The target was the regulatory protein GemA from Pseudomonadota, possibly a single domain of it: MSLALSTRKTQLAKIHLAAKQKGLDEATYRALLVRITGKDSAAKMTVEERALVIAEFVRLGFKDVQRTGRKRQWPGQPKNLDEVPMLRKVQALLADAKRPWAYAHNTAKQMYGIDSVEFLNQDQLHRLVAALQVDANRRK

The starting design was a 64-residue minibinder: SEEDKLENTFEQMAEYNPELGKYLKENGVDKFVEWFLSQEDEQLDGSDDAIAEKFLAEEAAANQ

This is the structural model for those sequences.
């Protein structure tokens, strides 16, 4: 999957979301696209033209970037994450390495035979964090 | 990242599509991302619910 493909698809998704958020019917949506770019299809536009459309929706009140800082529900997230500071350290290490929670659970399974990090005691968690830290240092 | 931006957009899209929102909560976003990236751009152009409905119909058929 190329970066250019992801950029194009992201723009198409944002334009669709903005039109839906503003409640535009198809005729109004198409008329807006034509007014901004001379084209009635977002798929036929260049990256620059779609950026102009997105900018216009933002000026009209579309909320494009509200997810910065919003908590996400990650698959495999331990239920006690907010209560255990060491699990927040695990979360940070996973995020830095771009790895899912399953990686941490599998590591716990490998080290202790325990299926989920939420069941590790404090000593086991400390050792898990150390193992993830060593892995992070090797990637440097 | 572009993938994070796309996922954030889909989470917002789910607010306007309750059935998509239920699917993503139960199954995660990865399969919808892969499906969306595989669609022709012309199929992704529009202001209606057809994108989410098409995906959900395909998923229902695959799970029979």
């Amino acid at each position: 999957m190329s970066l250019a493909l992801s950029t194009r698809k992201t723009q198409l998704a944002k334009i669709h979301l903005a039109a839906k958020q503003k409640g535009l019917d198809e005729a109004t949506y198409r008329a807006l696209l034509v007014r901004i770019t001379g084209k009635d299809s977002a798929a036929k536009m260049t990256v620059e033209e779609r950026a102009l459309v997105i900018a216009e929706f933002v000026r009209l009140g579309f909320k494009d970037v509200q997810r910065t800082g919003r908590k996400r529900q990650w698959p495999g997230q331990p239920k006690n994450l907010d209560e255990v500071p060491m699990l927040r350290k695990v979360q940070a290490l996973l995020a830095d390495a771009k790895r899912p929670w399953a990686y941490a659970h599998n590591t716990a399974k490998q080290m202790y035979g325990i299926d989920s990090v939420e069941f590790l005691n404090q000593d086991q968690l400390h050792r898990l964090v150390a193992a993830l830290q060593v892995d992070a240092n090797r990637r440097k | 990242s572009e993938e994070d931006k796309l996922e954030n957009t889909f989470e917002q899209m789910a607010e306007y599509n309750p059935e998509l929102g239920k699917y993503l909560k139960e199954n995660g976003v990865d399969k919808f991302v892969e499906w969306f990236l595989s669609q022709e751009d012309e199929q992704l152009d529009g202001s209606d619910d057809a994108i989410a409905e098409k995906f959900l119909a395909e998923e229902a058929a695959a799970n029979q």

The site centered on a GemA helix carrying K9, A13, H16 and L17. The binder laid its first and third helices against it, while an acidic loop and the start of helix 4 reached GemA's positively charged R8, K9, K20 and R30. All structures and effects on binding described here were computed with a model, not measured.

The first variant, E3I+E7Y+M13F+D45Y, altered helix 1 and the loop. Binder E3 had touched target M1, E7 had paired with target R72, and M13 had rested on target H16. Loop residue D45 had made a salt bridge to GemA's R30 and hydrogen bonds to its Y29, S41 and A42. Predicted affinity fell sharply, and the binder could not be placed reliably. Losing the aspartate's polar network is one plausible cause.

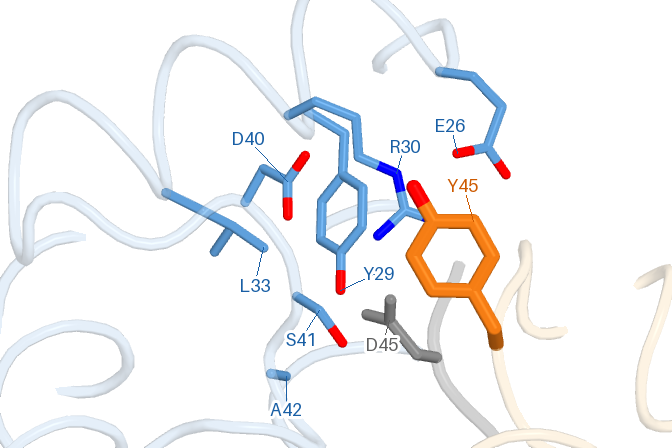
D45Y overlaid near target Y29, R30 and S41, with the old side chain gray, the new one orange and target residues blue. These views use one predicted model apiece and draw its polar contacts as dashes; a bond that most other predictions lack is treated as absent in the text.

In E11Y+Q12I+Y16L+E42W, the outgoing E11 had paired with target R72, Q12 and Y16 had shared target L17, and Y16 had hydrogen-bonded to target Q21. E42 had only grazed target A43. The result was a steep fall in predicted affinity, with no dependable pose, perhaps because a salt bridge and an aromatic contact went together.

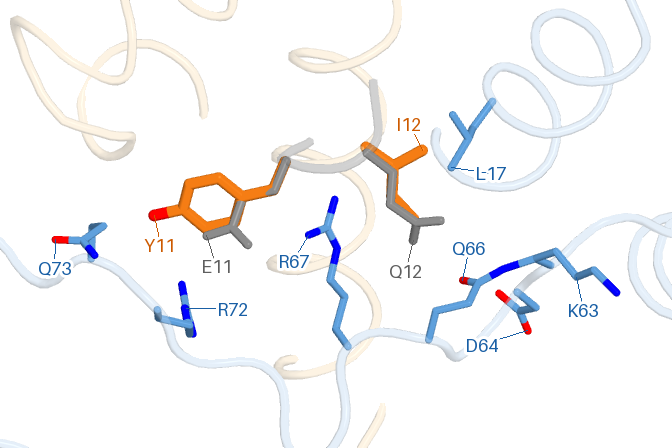
E11Y and Q12I overlaid near target L17, Q66 and R72.

E2F+S47M replaced a helix 1 glutamate lying against target L3, S6 and T7, and a loop serine that hydrogen-bonded to the backbone of target L24. Predicted affinity dropped far below the start, leaving the geometry uncertain. Methionine lacks serine's hydroxyl and may have crowded the loop, though either substitution could be responsible.

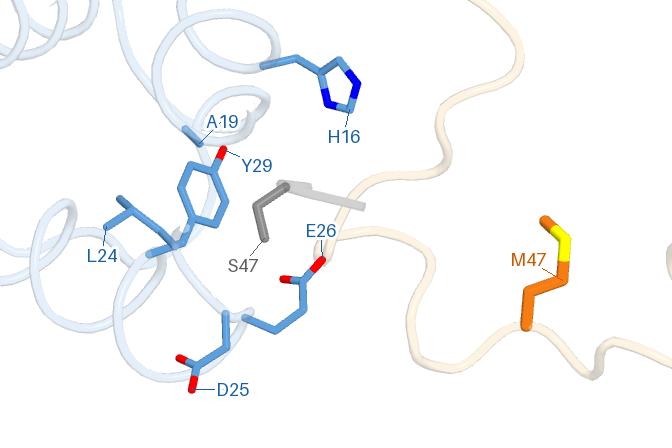
S47M overlaid near target L24, E26 and Y29.

G46Y+D48M changed the junction of the loop and helix 4, where both old residues had made backbone hydrogen bonds to target H16. Binder D48 had also sat near the negatively charged target E26. Predicted affinity rose, making this the current lead. Y46 kept its backbone bond, and M48 settled against target H16 and K20. Methionine probably relieved charge repulsion while offering a flexible, nonpolar surface to the histidine ring and lysine's carbon chain. Elsewhere, binder M13 shifted from target H16 to L17, and binder Y16 lost its hydrogen bond to target Q21.

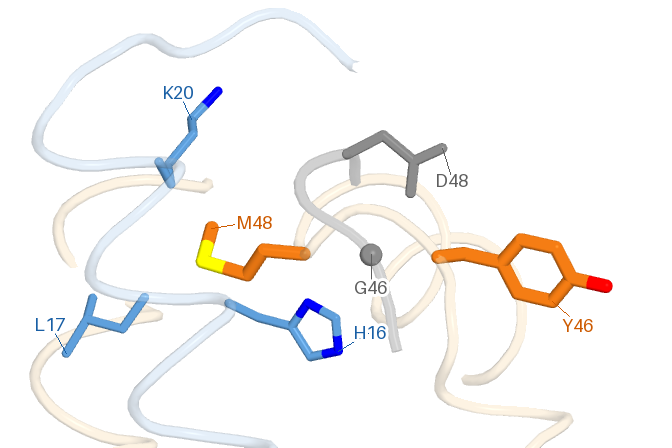
G46Y and D48M beside target H16, L17 and K20, with the old binder overlaid.

Built on that lead, D45P+M48D removed the loop's partner for target R30 and S41, along with the methionine against target H16 and K20. A large fall in predicted affinity followed, and no clear binding mode emerged. Proline cannot form a salt bridge and restricts the backbone, while the returning aspartate may have revived the repulsion.

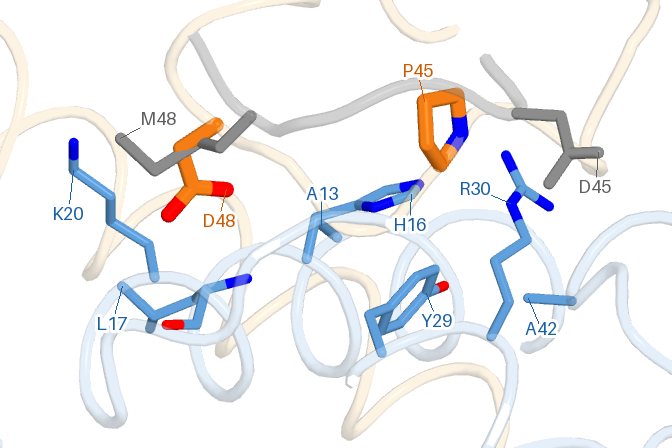
D45P and M48D overlaid near target H16, K20 and R30.

E7W+D49N neutralized two binder acids, which had formed salt bridges with target R72 and K20, respectively. Predicted affinity fell heavily. With no trustworthy structure to inspect, the loss of complementary charge is only a likely explanation.

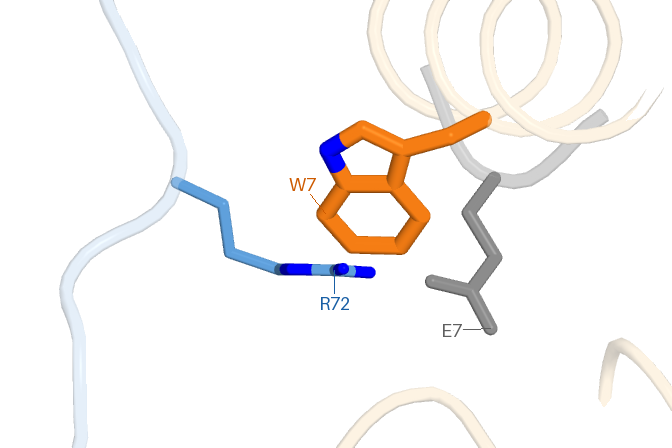
E7W overlaid beside target R72.

E34K+Q39M involved a helix 3 residue with no stable target contact and a loop residue whose backbone bonded to target K9. Predicted affinity held about level, so the current lead stayed. M39 made the same bond, as might be expected of a contact that does not use the side chain.

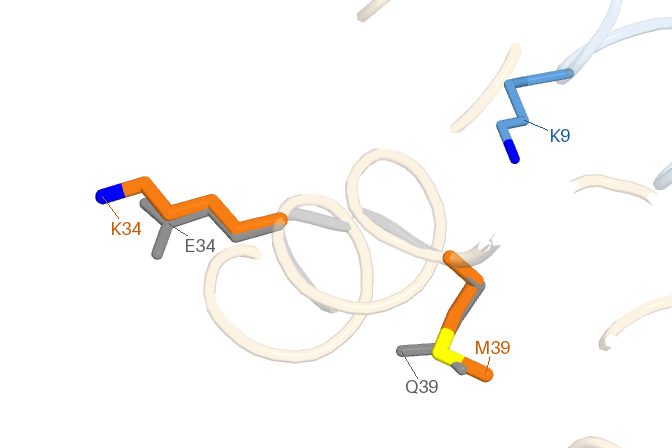
Q39M and E34K with target K9, the old binder overlaid.

In helix 1, E7I+N8D exchanged the glutamate paired with target R72 and an asparagine bonded to the backbone of target V65. There was little change in predicted affinity, and neither substitution was kept. I7 now touched target W74, and D8 lay against target Q66. The E7 salt bridge thus looked replaceable, which casts some suspicion on D49N in the earlier pair, although tryptophan's bulk could also have mattered.

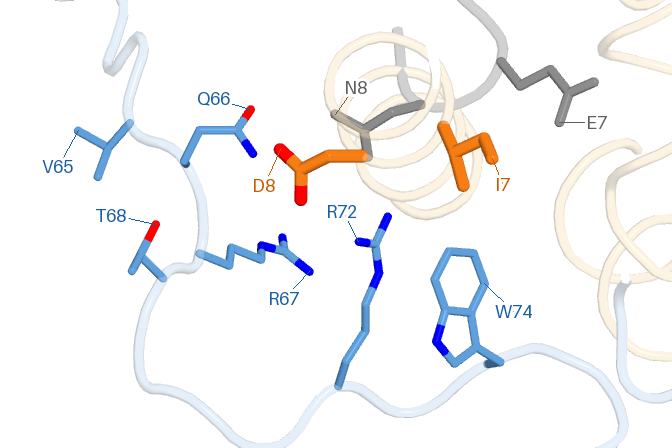
E7I and N8D near target V65, Q66, R72 and W74.

Y16R+M48Q put more polar residues where binder Y16 had covered target L17, K20 and Q21, and M48 had met target H16 and K20. Predicted affinity fell a long way, and the model found no convincing arrangement. Both positions probably gave up useful packing, and arginine may have been repelled by target K20.

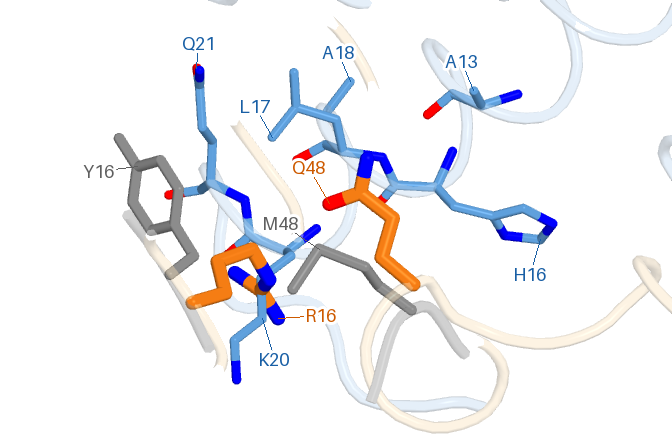
Y16R and M48Q overlaid near target H16, L17, K20 and Q21.

K5E+Q12K+V33I+L37Q spanned helices 1 and 3. Binder K5 had brushed target T10 and Q66, Q12 had touched target L17, V33 had no consistent partner, and L37 had leaned on target M1 and K9. Predicted affinity hardly moved, leaving the current lead in place. E5 gained a salt bridge to target K14 and K12 reached target L17 and V65, while Q37 only skimmed target K9. Gains and losses may have canceled.

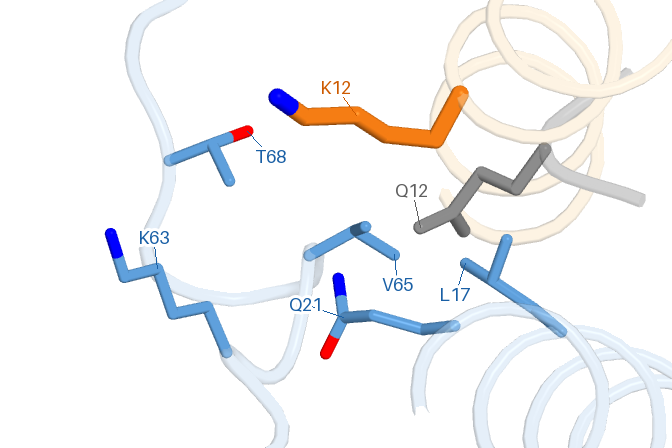
Q12K near target L17, Q21 and V65.

D41Q+L44A altered the loop. Binder D41 had nestled against target L12 and A43 while bridging to target R8 and K9, and L44 had lain along that same lysine. Predicted affinity plunged, with no reliable placement. Neutral glutamine cannot replace the salt bridges, and alanine offers little packing surface, so both may have contributed.

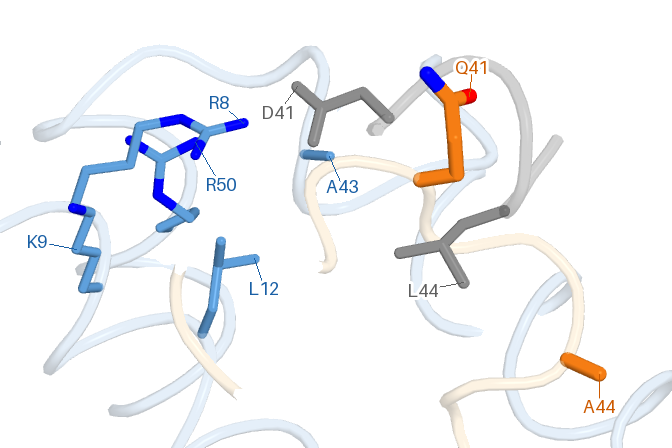
D41Q and L44A near target R8, K9, L12 and A43.

Before M13L+F36D, the binder's methionine had touched target A13 and L17, and its helix 3 phenylalanine had covered target K9 and A13. This variant's predicted affinity fell steeply, and its contacts could not be assigned. The likelier cause is F36D, since burying a charge against alanine is costly, but it was not tested alone.

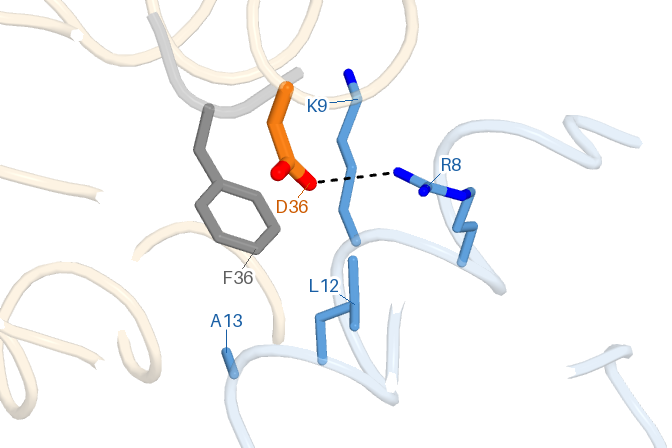
F36D near target K9, L12 and A13.

D41L+L44Q revisited the aspartate paired with target R8 and K9 and the leucine resting on target K9. Again predicted affinity dropped greatly and the pose was unresolved. Leucine is close to aspartate in size, which hints that filling the space was not enough, although L44Q clouds the comparison.

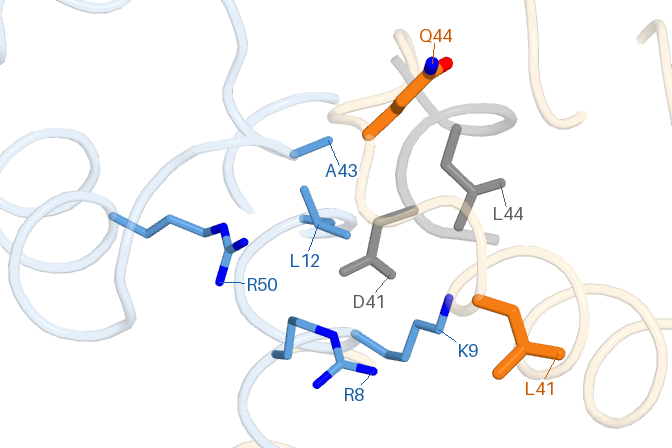
D41L and L44Q overlaid near target R8, K9 and L12.

F10L+Y16F+N27Y+Y46G combined substitutions in helices 1 and 2 with a loop reversion. Binder F10 had grazed target A13, Y16 had covered target L17, K20 and Q21, N27 had made no lasting contact, and Y46 had bonded to target H16 through its backbone. Predicted affinity rose, and all four were carried forward as the current lead.

F16 and G46 preserved their predecessors' contacts, while L10 and Y27 only brushed target A13 and P100, respectively. Binder L6 also picked up target K9. These small shifts do not clearly explain the gain. They do suggest that the hydroxyl at position 16 was dispensable, and that the earlier rise owed more to M48 than to Y46.

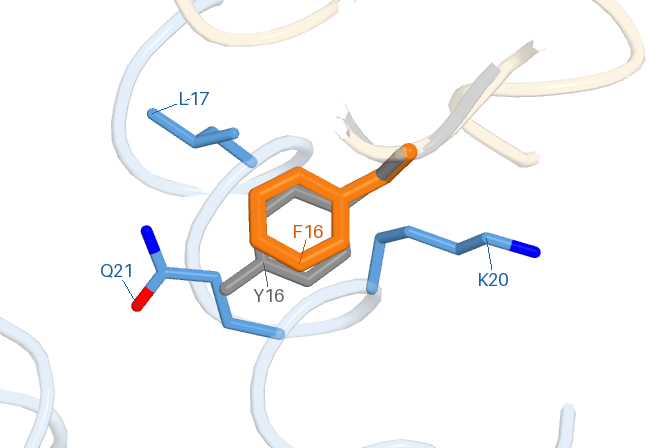
Y16F beside target L17, K20 and Q21, with the old binder overlaid.

F16T+E26D+D41E+L44K replaced the ring over target L17, K20 and Q21, a helix 2 glutamate faintly touching target P100 and A102, and the loop pair at target R8 and K9. Predicted affinity fell far below the new lead, without a well-defined complex. Position 41 kept its charge, but the longer glutamate, a lysine beside target K9 or the missing ring could each have hurt.

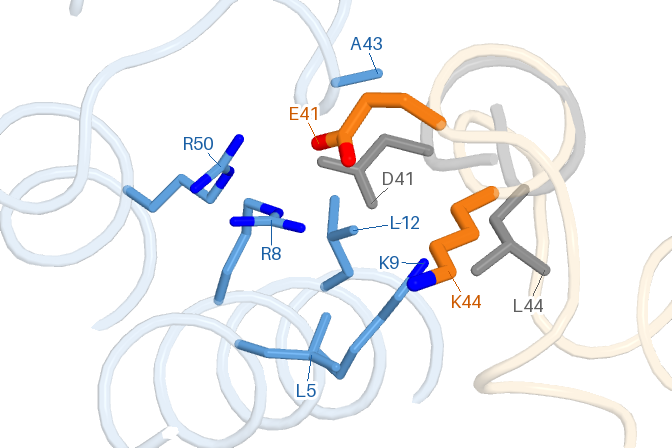
D41E and L44K overlaid near target R8, K9 and A43.

E3A+K5L+L6N+T9W reworked helix 1. E3 had touched target M1, K5 target Q66, and L6 target K9 and T10, while T9 had fitted among target A13, K14 and L17. The fall in predicted affinity was large, and the binder's position became uncertain. Tryptophan may have been too big for threonine's niche, and asparagine a poor stand-in for leucine's nonpolar surface.

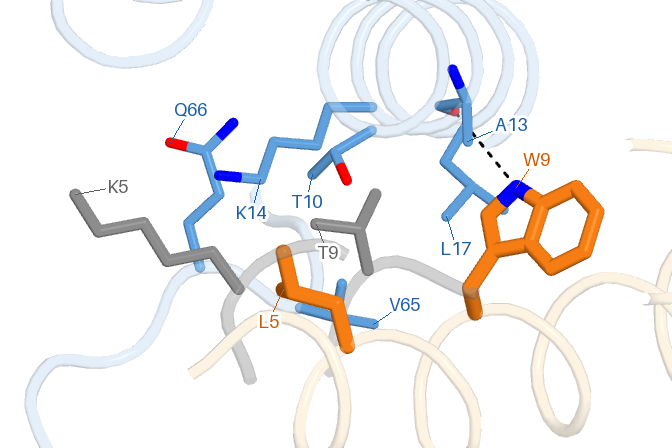
T9W and K5L near target A13, K14, L17 and Q66.

The best design overall carried F10L+Y16F+N27Y+D48M relative to the start, and its predicted affinity was far higher: SEEDKLENTLEQMAEFNPELGKYLKEYGVDKFVEWFLSQEDEQLDGSMDAIAEKFLAEEAAANQ

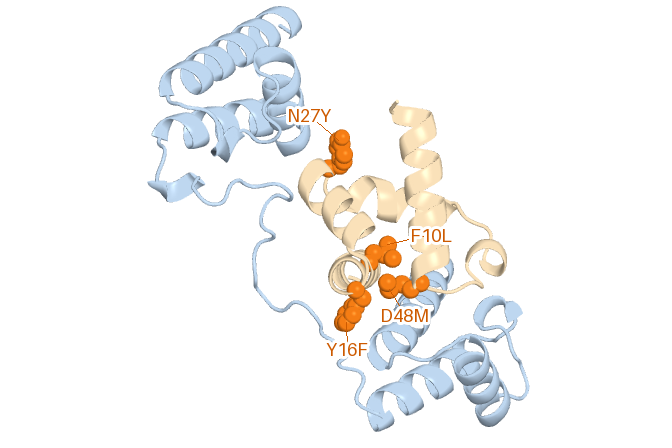
The final complex, with GemA pale blue, the binder pale orange and side chains that differ from the start as orange spheres.

Against GemA, the predictions favored close packing along the central target helix, flanked by acids facing its basic residues. On the binder, that meant L6 and a compact T9, an aromatic ring at 16 over target L17, F36 over target K9 and A13, L44 beside target K9, and methionine at 48 against target H16 and K20. The favored acids were D41 for target R8 and K9, D45 for target R30, and D49 for target K20. Binder positions 7, 8, 34 and 39 were among those that tolerated some change.

The predictions argued against neutralizing those three acids, putting a charge at binder position 16, 36 or 48, or adding bulk at 9 or 47. Because every variant combined substitutions, each of these preferences remains an inference.